# Designing a minibinder against diaminopimelate epimerase

The target is diaminopimelate epimerase from the Brucella/Ochrobactrum group.

Target sequence: MAVTLLHGTGNLICDGVDVGGVEFSIASPEDGPDVTRRGKVWGNKAAVAAAMNATKTELAVPESGGLLLLDIQEQDRDGGALFTVLQPATV

Starting binder sequence: HLEIIKEKAEKIIEFLQEMKKNPKKVEIYLKKIEKIMDEMIEIVKNDPKIKELFIYMKLEFLVEVPFYKITKGDVKDLAEDLIKIIKKYIKKLQ

Folding the sequences together gives this model.
């Protein structure tokens, strides 16, 4: 199964507040429809910590110009965290 | 079918343990492991729930690699993080 990796920088938005820039990677299956994407954020311990404590965490992705709603799963002790990308409900 | 899946997962963990001992060969081991994950997905392709789990396992596995290369982290730490991911998803089968 082919997987597309997207790597870049973006900003974490926690409960509507930009808490800082982070690096990220997101893995998406090429043939999968709206499957839950998996990713990791790192490079800004304070921003990641804020995301762990927030009710709603979004990642601003410059490539798409949009926001991805994140579900932060696990935090590494080096200040990074794994996440899933939550899909909005379809109309 | 479950026994074959567990055997392949154990093989992945063996390769990750060998990767810790042979950090210069990290790309070789990651390639071998990716092939095994694709074999696992093929074996369970007629069970959509299990297939989805193994797809998620592969996705989480692959996102750790760019973090590791970019931060120039210790291969032992990468291997430990990847072992944790494999065990997490195999535990979900039980």

All structures and outcomes below are computed predictions, and none has been tested experimentally.

## The central helix and its flanks

The first variant changes binder Ile41 to Arg and Asp81 to Glu, which is predicted to hurt binding badly. Ile41, in helix 2, only grazes target Met1, and Asp81, in helix 4, has no stable contact. The variant cannot be placed reliably on the target, and these sparse contacts do not explain why.

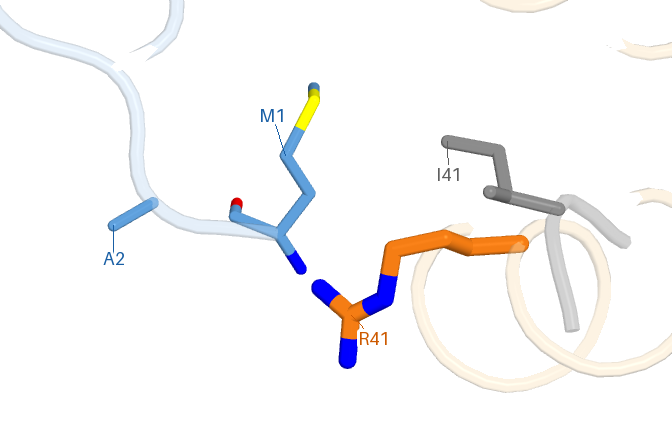
Ile41 to Arg overlaid on the parent pose near target Met1 and Ala2, with the old side chain gray, the new one orange and target residues blue. Here and below, any dashes link polar atoms that lie close in one sampled model; a bond that most other predictions lack is treated as absent in the text.

Relative to the parent sequence, Val63 to Gln with Phe67 to Leu is predicted to make a far poorer binder. In the parent, both sit in helix 3: Val63 rests on target Ala27 and Gly39, and Phe67 on target Lys40 and Trp42. No dependable binding mode remains. Burying a polar amide, losing a flat ring or both could be responsible.

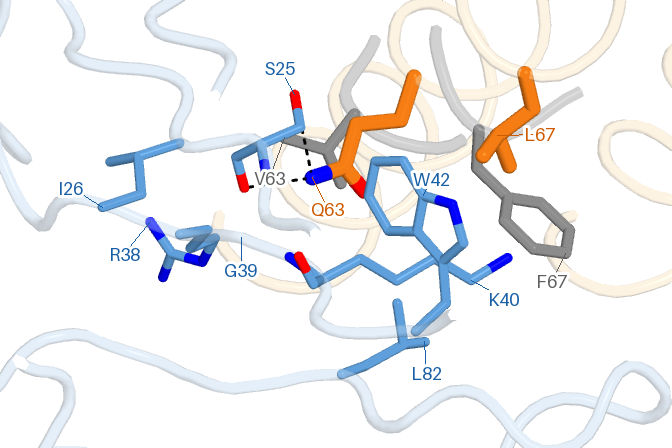
Val63 to Gln and Phe67 to Leu, with target Ser25, Gly39, Lys40 and Trp42.

Once Ile55 to Met and Tyr56 to Asn are introduced, the binder is expected to bind much as before. Met55 keeps target Met1 and adds Val35, while Asn56 keeps target Arg38 but loses Thr36. The aromatic ring at 56 appears dispensable. The parent is retained.

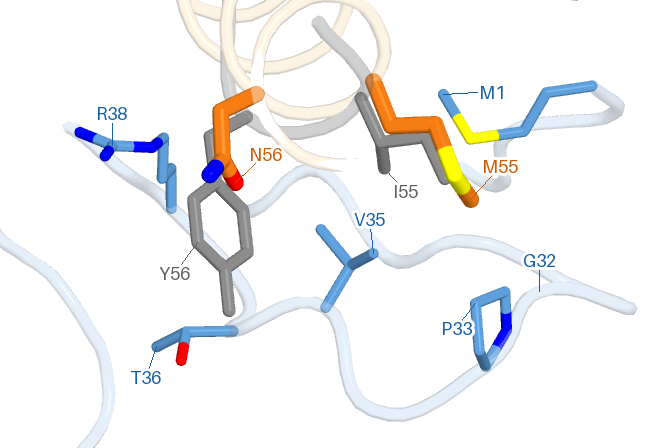
Tyr56 to Asn and Ile55 to Met, with target Met1, Val35, Thr36 and Arg38.

There is reason to expect that Val63 to Phe with Thr71 to Trp makes binding much weaker. The model finds no trustworthy placement. Thr71 only brushes target Trp42, but Val63 lies against target Ala27 and Gly39, where the strand surface probably leaves little room for a ring.

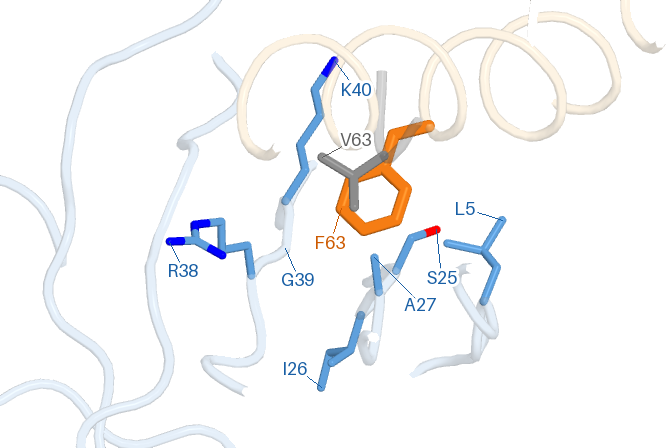
Val63 to Phe, with target Ser25, Ala27, Gly39 and Lys40.

With Ile41 to Phe, Lys58 to Val and Phe67 to Leu in place, modelled engagement of the target is far worse. Again no clear complex forms. Valine cannot reproduce the side-chain hydrogen bond that Lys58 offers the backbone of target Met1, and the ring against target Trp42 is gone too. Their costs cannot be separated from that of Phe41.

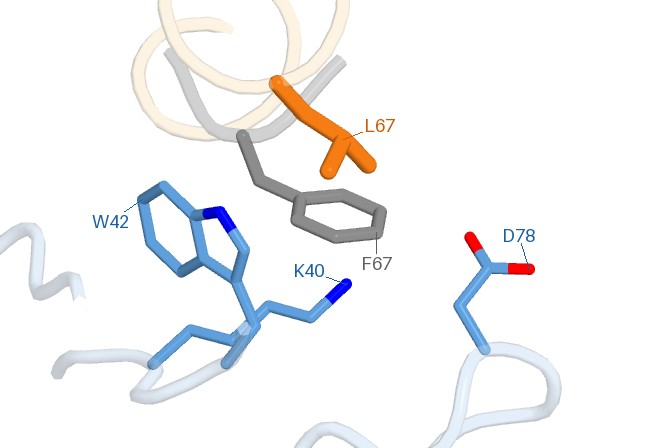
Phe67 to Leu, with target Lys40, Trp42 and Asp78.

Next come Asp38 to Glu and Glu64 to Tyr, which leave predicted binding about the same. Binder position 38 loses its hydrogen bond to the backbone of target Met1. Glu64 forms a salt bridge with target Lys40 but sits close to the like-charged Asp76; Tyr64 instead lies against target Lys40, Asp76 and Leu82 and hydrogen-bonds to Asp76. Gains and losses may cancel, and the parent stays.

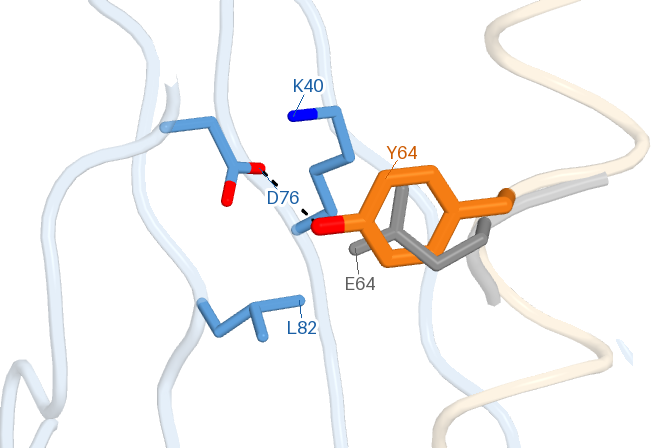
Glu64 to Tyr, with target Lys40, Asp76 and Leu82.

Testing Leu59 to Phe with Phe67 to Leu gives a large predicted loss of binding. Leu59 normally nestles among target Val3, Ala27, Ser28, Pro29 and Arg38, and the variant has no reliable docking position. A ring may overfill that site, although Leu67, present in other poor variants, could also be the cause.

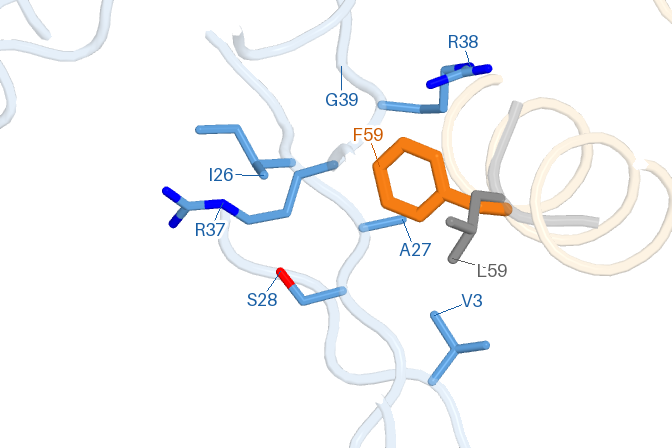
Leu59 to Phe overlaid on the parent pose, with target Val3, Ala27, Ser28 and Arg38.

Against the parent sequence, Leu62 to Phe with Ile70 to Met makes a roughly equivalent binder in the prediction. Phe62 leaves target Val3 and only skims Leu5. Met70 keeps target His7 and Trp42 and reaches Gly8 and Glu23. This extra reach brings no net benefit, so neither change is kept.

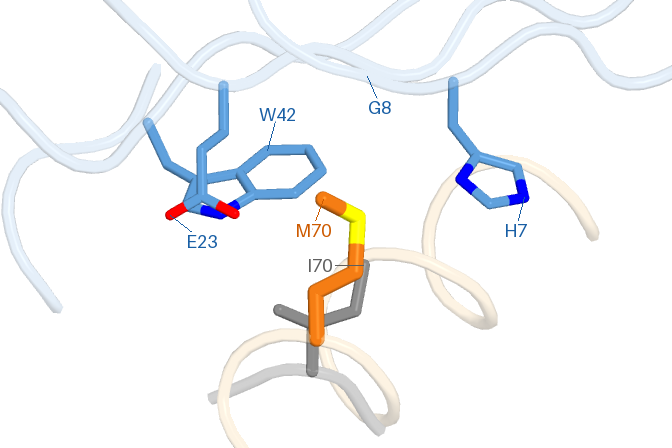
Ile70 to Met, with target His7, Gly8, Glu23 and Trp42.

## The charged patch around target Lys40 and Asp76

Once Tyr56 to Ser, Glu64 to Gln and Asp81 to Asn are made, the binder is predicted to bind much more tightly. Gln64 hydrogen-bonds to both target Lys40 and Asp76, and Asn81 gains a hydrogen bond to target Asp78. Ser56 makes only light contact with target Val35 and Arg38. An amide can both donate and accept hydrogen bonds, so replacing acids with amides plausibly relieves repulsion while satisfying this patch. No change is isolated, and all three enter the parent sequence.

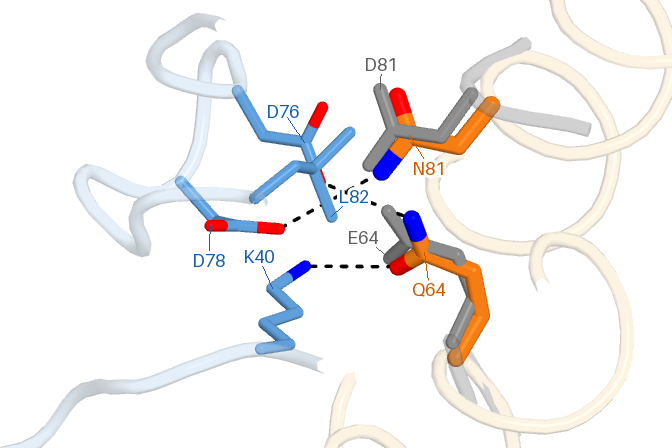
Glu64 to Gln and Asp81 to Asn, with target Lys40, Asp76 and Asp78.

Lys58 to Glu, Glu60 to Leu and Gln64 to Arg are together expected to make binding far weaker. No credible placement survives. The changes remove the donor to the backbone of target Met1, eliminate Glu60's salt bridge with target Arg38, and put a positive charge near target Lys40. Any of these could matter.

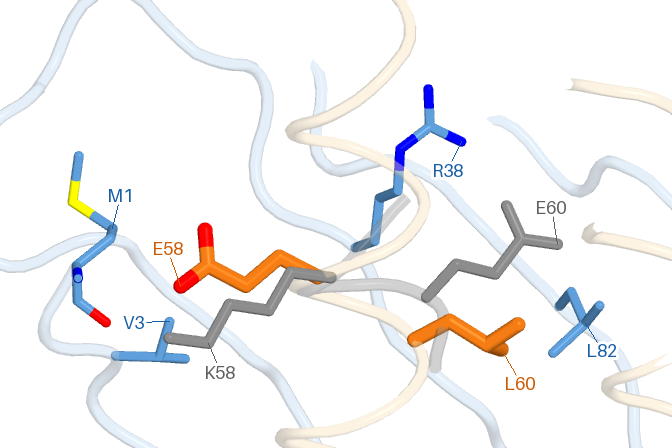
Lys58 to Glu and Glu60 to Leu overlaid on the parent pose, with target Met1, Val3, Arg38 and Leu82.

With Phe67 to His and Lys84 to Arg in place, the target is predicted to be engaged better. His67 preserves the contacts with target Lys40, Trp42 and Asp78, offering a flat ring with more polarity. Lys84 has no lasting contact, whereas Arg84 forms salt bridges with target Glu74 and Asp76. Its broad guanidinium group probably suits this acidic pair, though histidine may also contribute. Both changes join the parent.

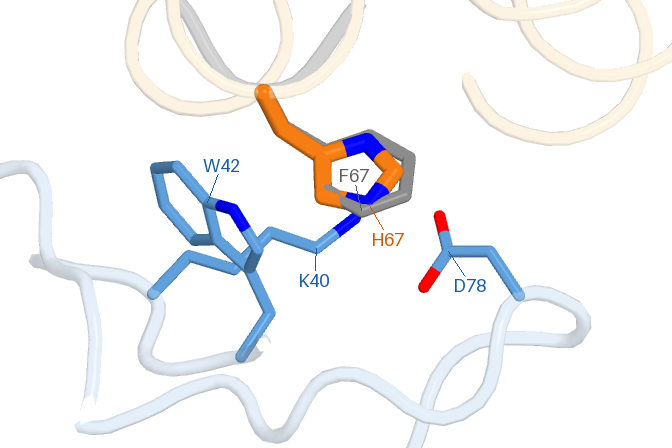
Phe67 to His, with target Lys40, Trp42 and Asp78.

## The strand surface under helix 3

Here Leu62 to Gln and Val63 to Phe are examined, and computed binding is greatly diminished. In the parent, Leu62 covers target Val3 and Leu5, while Val63 fits against target Ser25, Ile26, Ala27, Gly39 and Lys40, with a backbone hydrogen bond to Ser25. The variant has no convincing bound position. Crowding at 63 is again plausible, as is a poor match between glutamine and nonpolar neighbors.

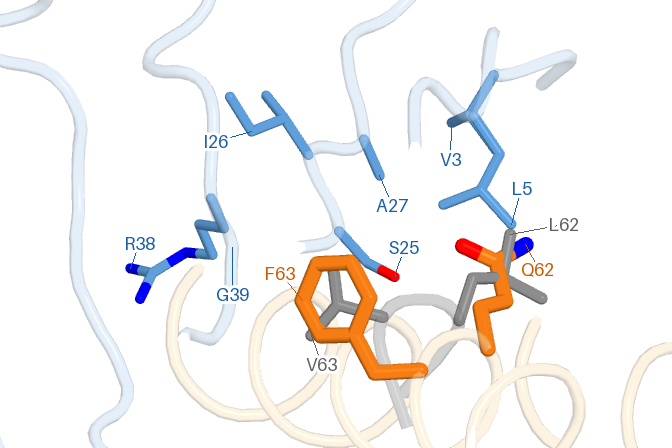
Val63 to Phe and Leu62 to Gln, with target Val3, Leu5, Ser25, Ala27 and Gly39.

Changing Ile55 to Tyr and Leu59 to Thr is predicted to hurt binding severely. Tyr55 keeps target Met1 but exchanges Val35 for Asp31 and Gly32. Thr59 retains target Val3, Ala27 and Pro29 but loses Ser28 and Arg38. The shorter, more polar threonine may fill leucine's site poorly, although tyrosine may share the blame.

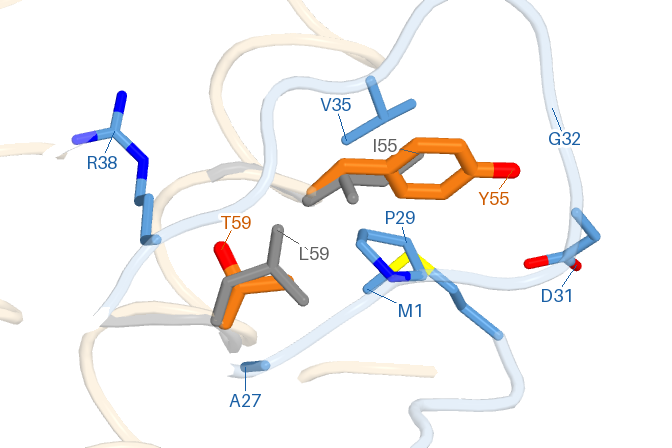
Leu59 to Thr and Ile55 to Tyr, with target Met1, Ala27, Pro29, Asp31 and Arg38.

Relative to the parent, Leu62 to Ile, Pro66 to Val and Tyr89 to Glu give a binder predicted to be about equivalent. Ile62 keeps target Val3 but loses Leu5, which Val66 picks up in place of target His7 and Ser25. Glu89 loses the hydrogen bond to target Arg38. These positions seem to allow some rearrangement, and the parent is unchanged.

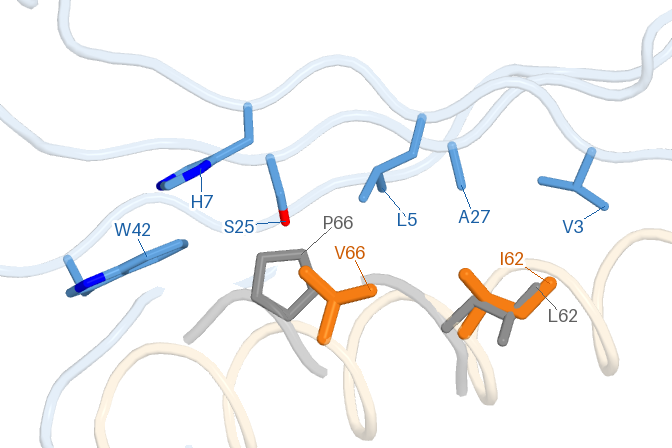
Pro66 to Val and Leu62 to Ile, with target Val3, Leu5, His7 and Ser25.

Once Val63 to Leu and Lys88 to Gln are introduced, the binder is expected to bind more loosely. Leu63 keeps the backbone hydrogen bond to target Ser25, but its side chain shifts from Ile26 and Ala27 toward Arg38. Gln88 loses the salt bridge to target Glu74, as does binder Arg84. Both extra bulk and lost charge pairing could contribute.

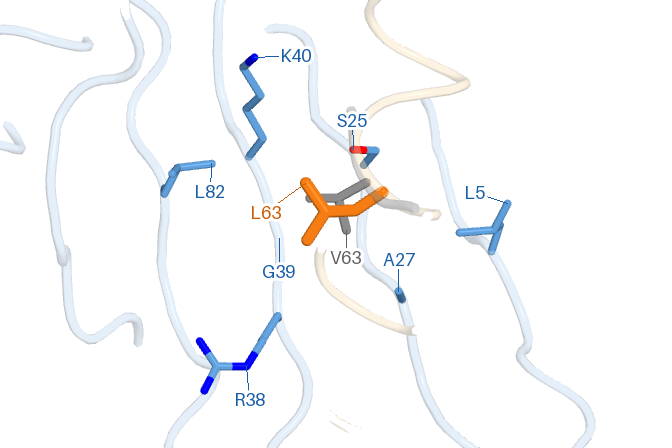
Val63 to Leu, with target Ser25, Ala27, Arg38, Gly39 and Lys40.

Leu59 to Ile with Arg84 to Glu is expected to make binding much weaker. Ile59 keeps leucine's contacts and adds target Val35, so lost packing there is no explanation. Glu84 pairs with target Arg77, but the bridges to target Glu74 and Asp76 disappear, along with Lys88's bridge to Glu74. Placing an acid by this acidic pair is the likelier cause, though it is not isolated.

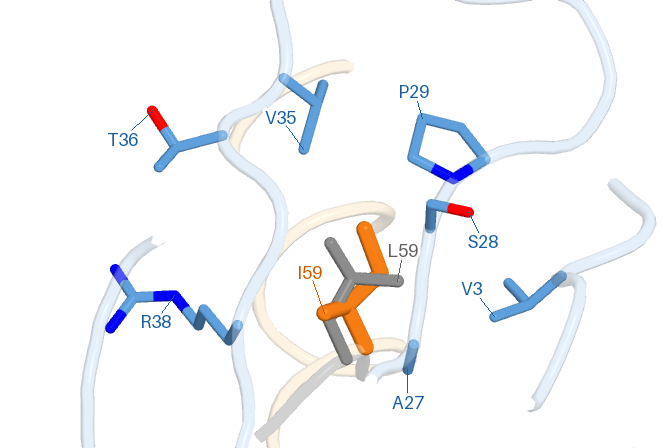
Leu59 to Ile, with target Val3, Ala27, Pro29, Val35 and Arg38.

## The rim of the interface

With Ile70 to Ala and Leu93 to Ala in place, modelled engagement of the target is better. Ile70 rests on target His7 and Trp42, whereas Ala70 only grazes these and Glu23. Binder position 93 has no persistent contact either way. The contacts do not explain the gain, but they suggest that close packing at 70 is unnecessary. Both alanines are carried forward.

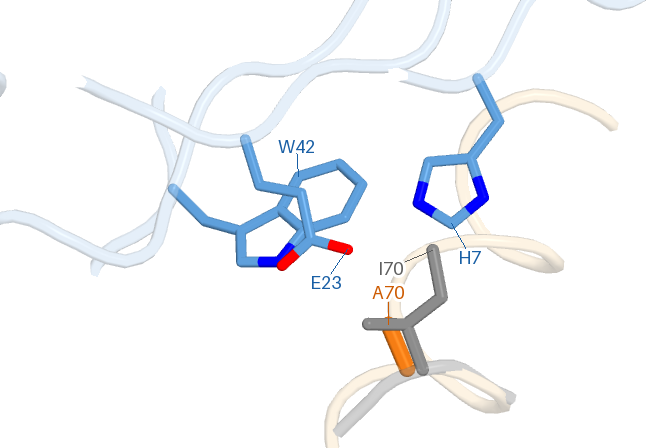
Ile70 to Ala, with target His7, Glu23 and Trp42.

The next variant combines Lys51 to Glu, Ala70 to Met and Arg84 to Met, leaving predicted binding essentially unaffected. Glu51 gains contact with target Pro33, and Met70 covers target His7, Gly8, Glu23 and Trp42. Met84 gives up the salt bridges and merely brushes target Arg77. Either new packing compensates, or those bridges matter less than they appear to. The parent is kept.

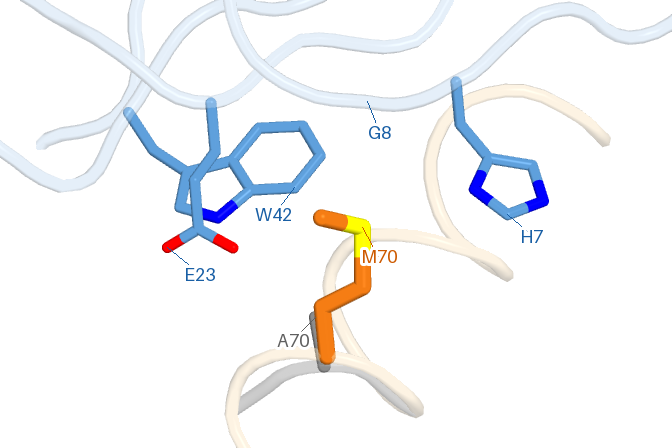
Ala70 to Met, with target His7, Gly8, Glu23 and Trp42.

Evaluating Asp38 to Ala, Glu60 to Tyr and Lys88 to Arg gives a predicted loss of binding. Ala38 drops the hydrogen bond to target Met1, while Arg88 preserves the bridge to target Glu74. Tyr60 lies against target Arg38, Leu82 and Phe83 and hydrogen-bonds to Thr84 and the Phe83 backbone, but forfeits the salt bridge with Arg38. Binder Tyr89 also loses its hydrogen bond to that arginine. The new contacts apparently fail to repay these losses.

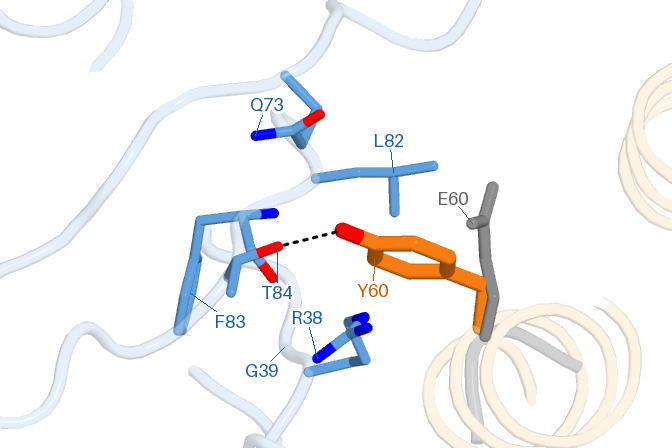
Glu60 to Tyr, with target Arg38, Leu82, Phe83 and Thr84.

## What the target asks of a binder

The best design carries Tyr56 to Ser, Glu64 to Gln, Phe67 to His, Ile70 to Ala, Asp81 to Asn, Lys84 to Arg and Leu93 to Ala. It is predicted to bind far better than the starting sequence, with a confidently modelled interface.

Final binder sequence: HLEIIKEKAEKIIEFLQEMKKNPKKVEIYLKKIEKIMDEMIEIVKNDPKIKELFISMKLEFLVQVPHYKATKGDVKDLAENLIRIIKKYIKKAQ

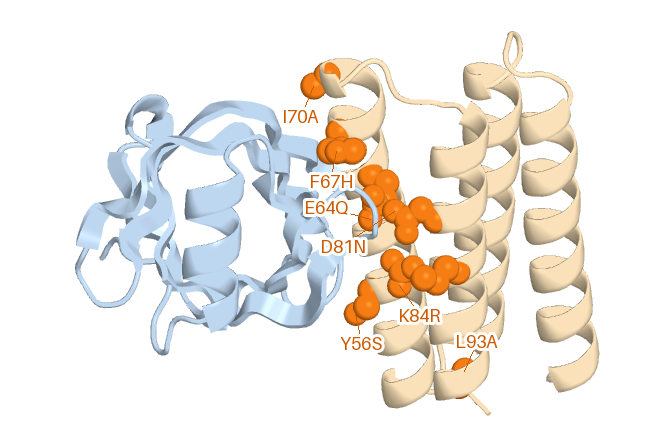
The final complex, with the target pale blue, the binder pale orange and side chains that differ from the start as orange spheres.

The predictions favor a closely fitted helix 3, with Leu59 by target Val3, Ala27 and Pro29, and the compact Val63 over target Ala27 and Gly39. Every variant replacing either fares worse, though always alongside other changes. They also favor a flat ring at binder position 67 against target Trp42, Lys58 bonding to the backbone of target Met1, and Glu60 paired with target Arg38.

Around target Lys40, Glu74 and Asp76, the preferred binder residues are neutral amides at 64 and 81 and positive side chains at 84 and 88, although methionine at 84 is tolerated in one combination. Small residues suffice at 56 and 70, and position 62 accepts several nonpolar shapes. The predictions argue against extra bulk at 63, leucine at 67, acids facing the target's acidic patch, and giving up the salt bridge to target Arg38 for more packing.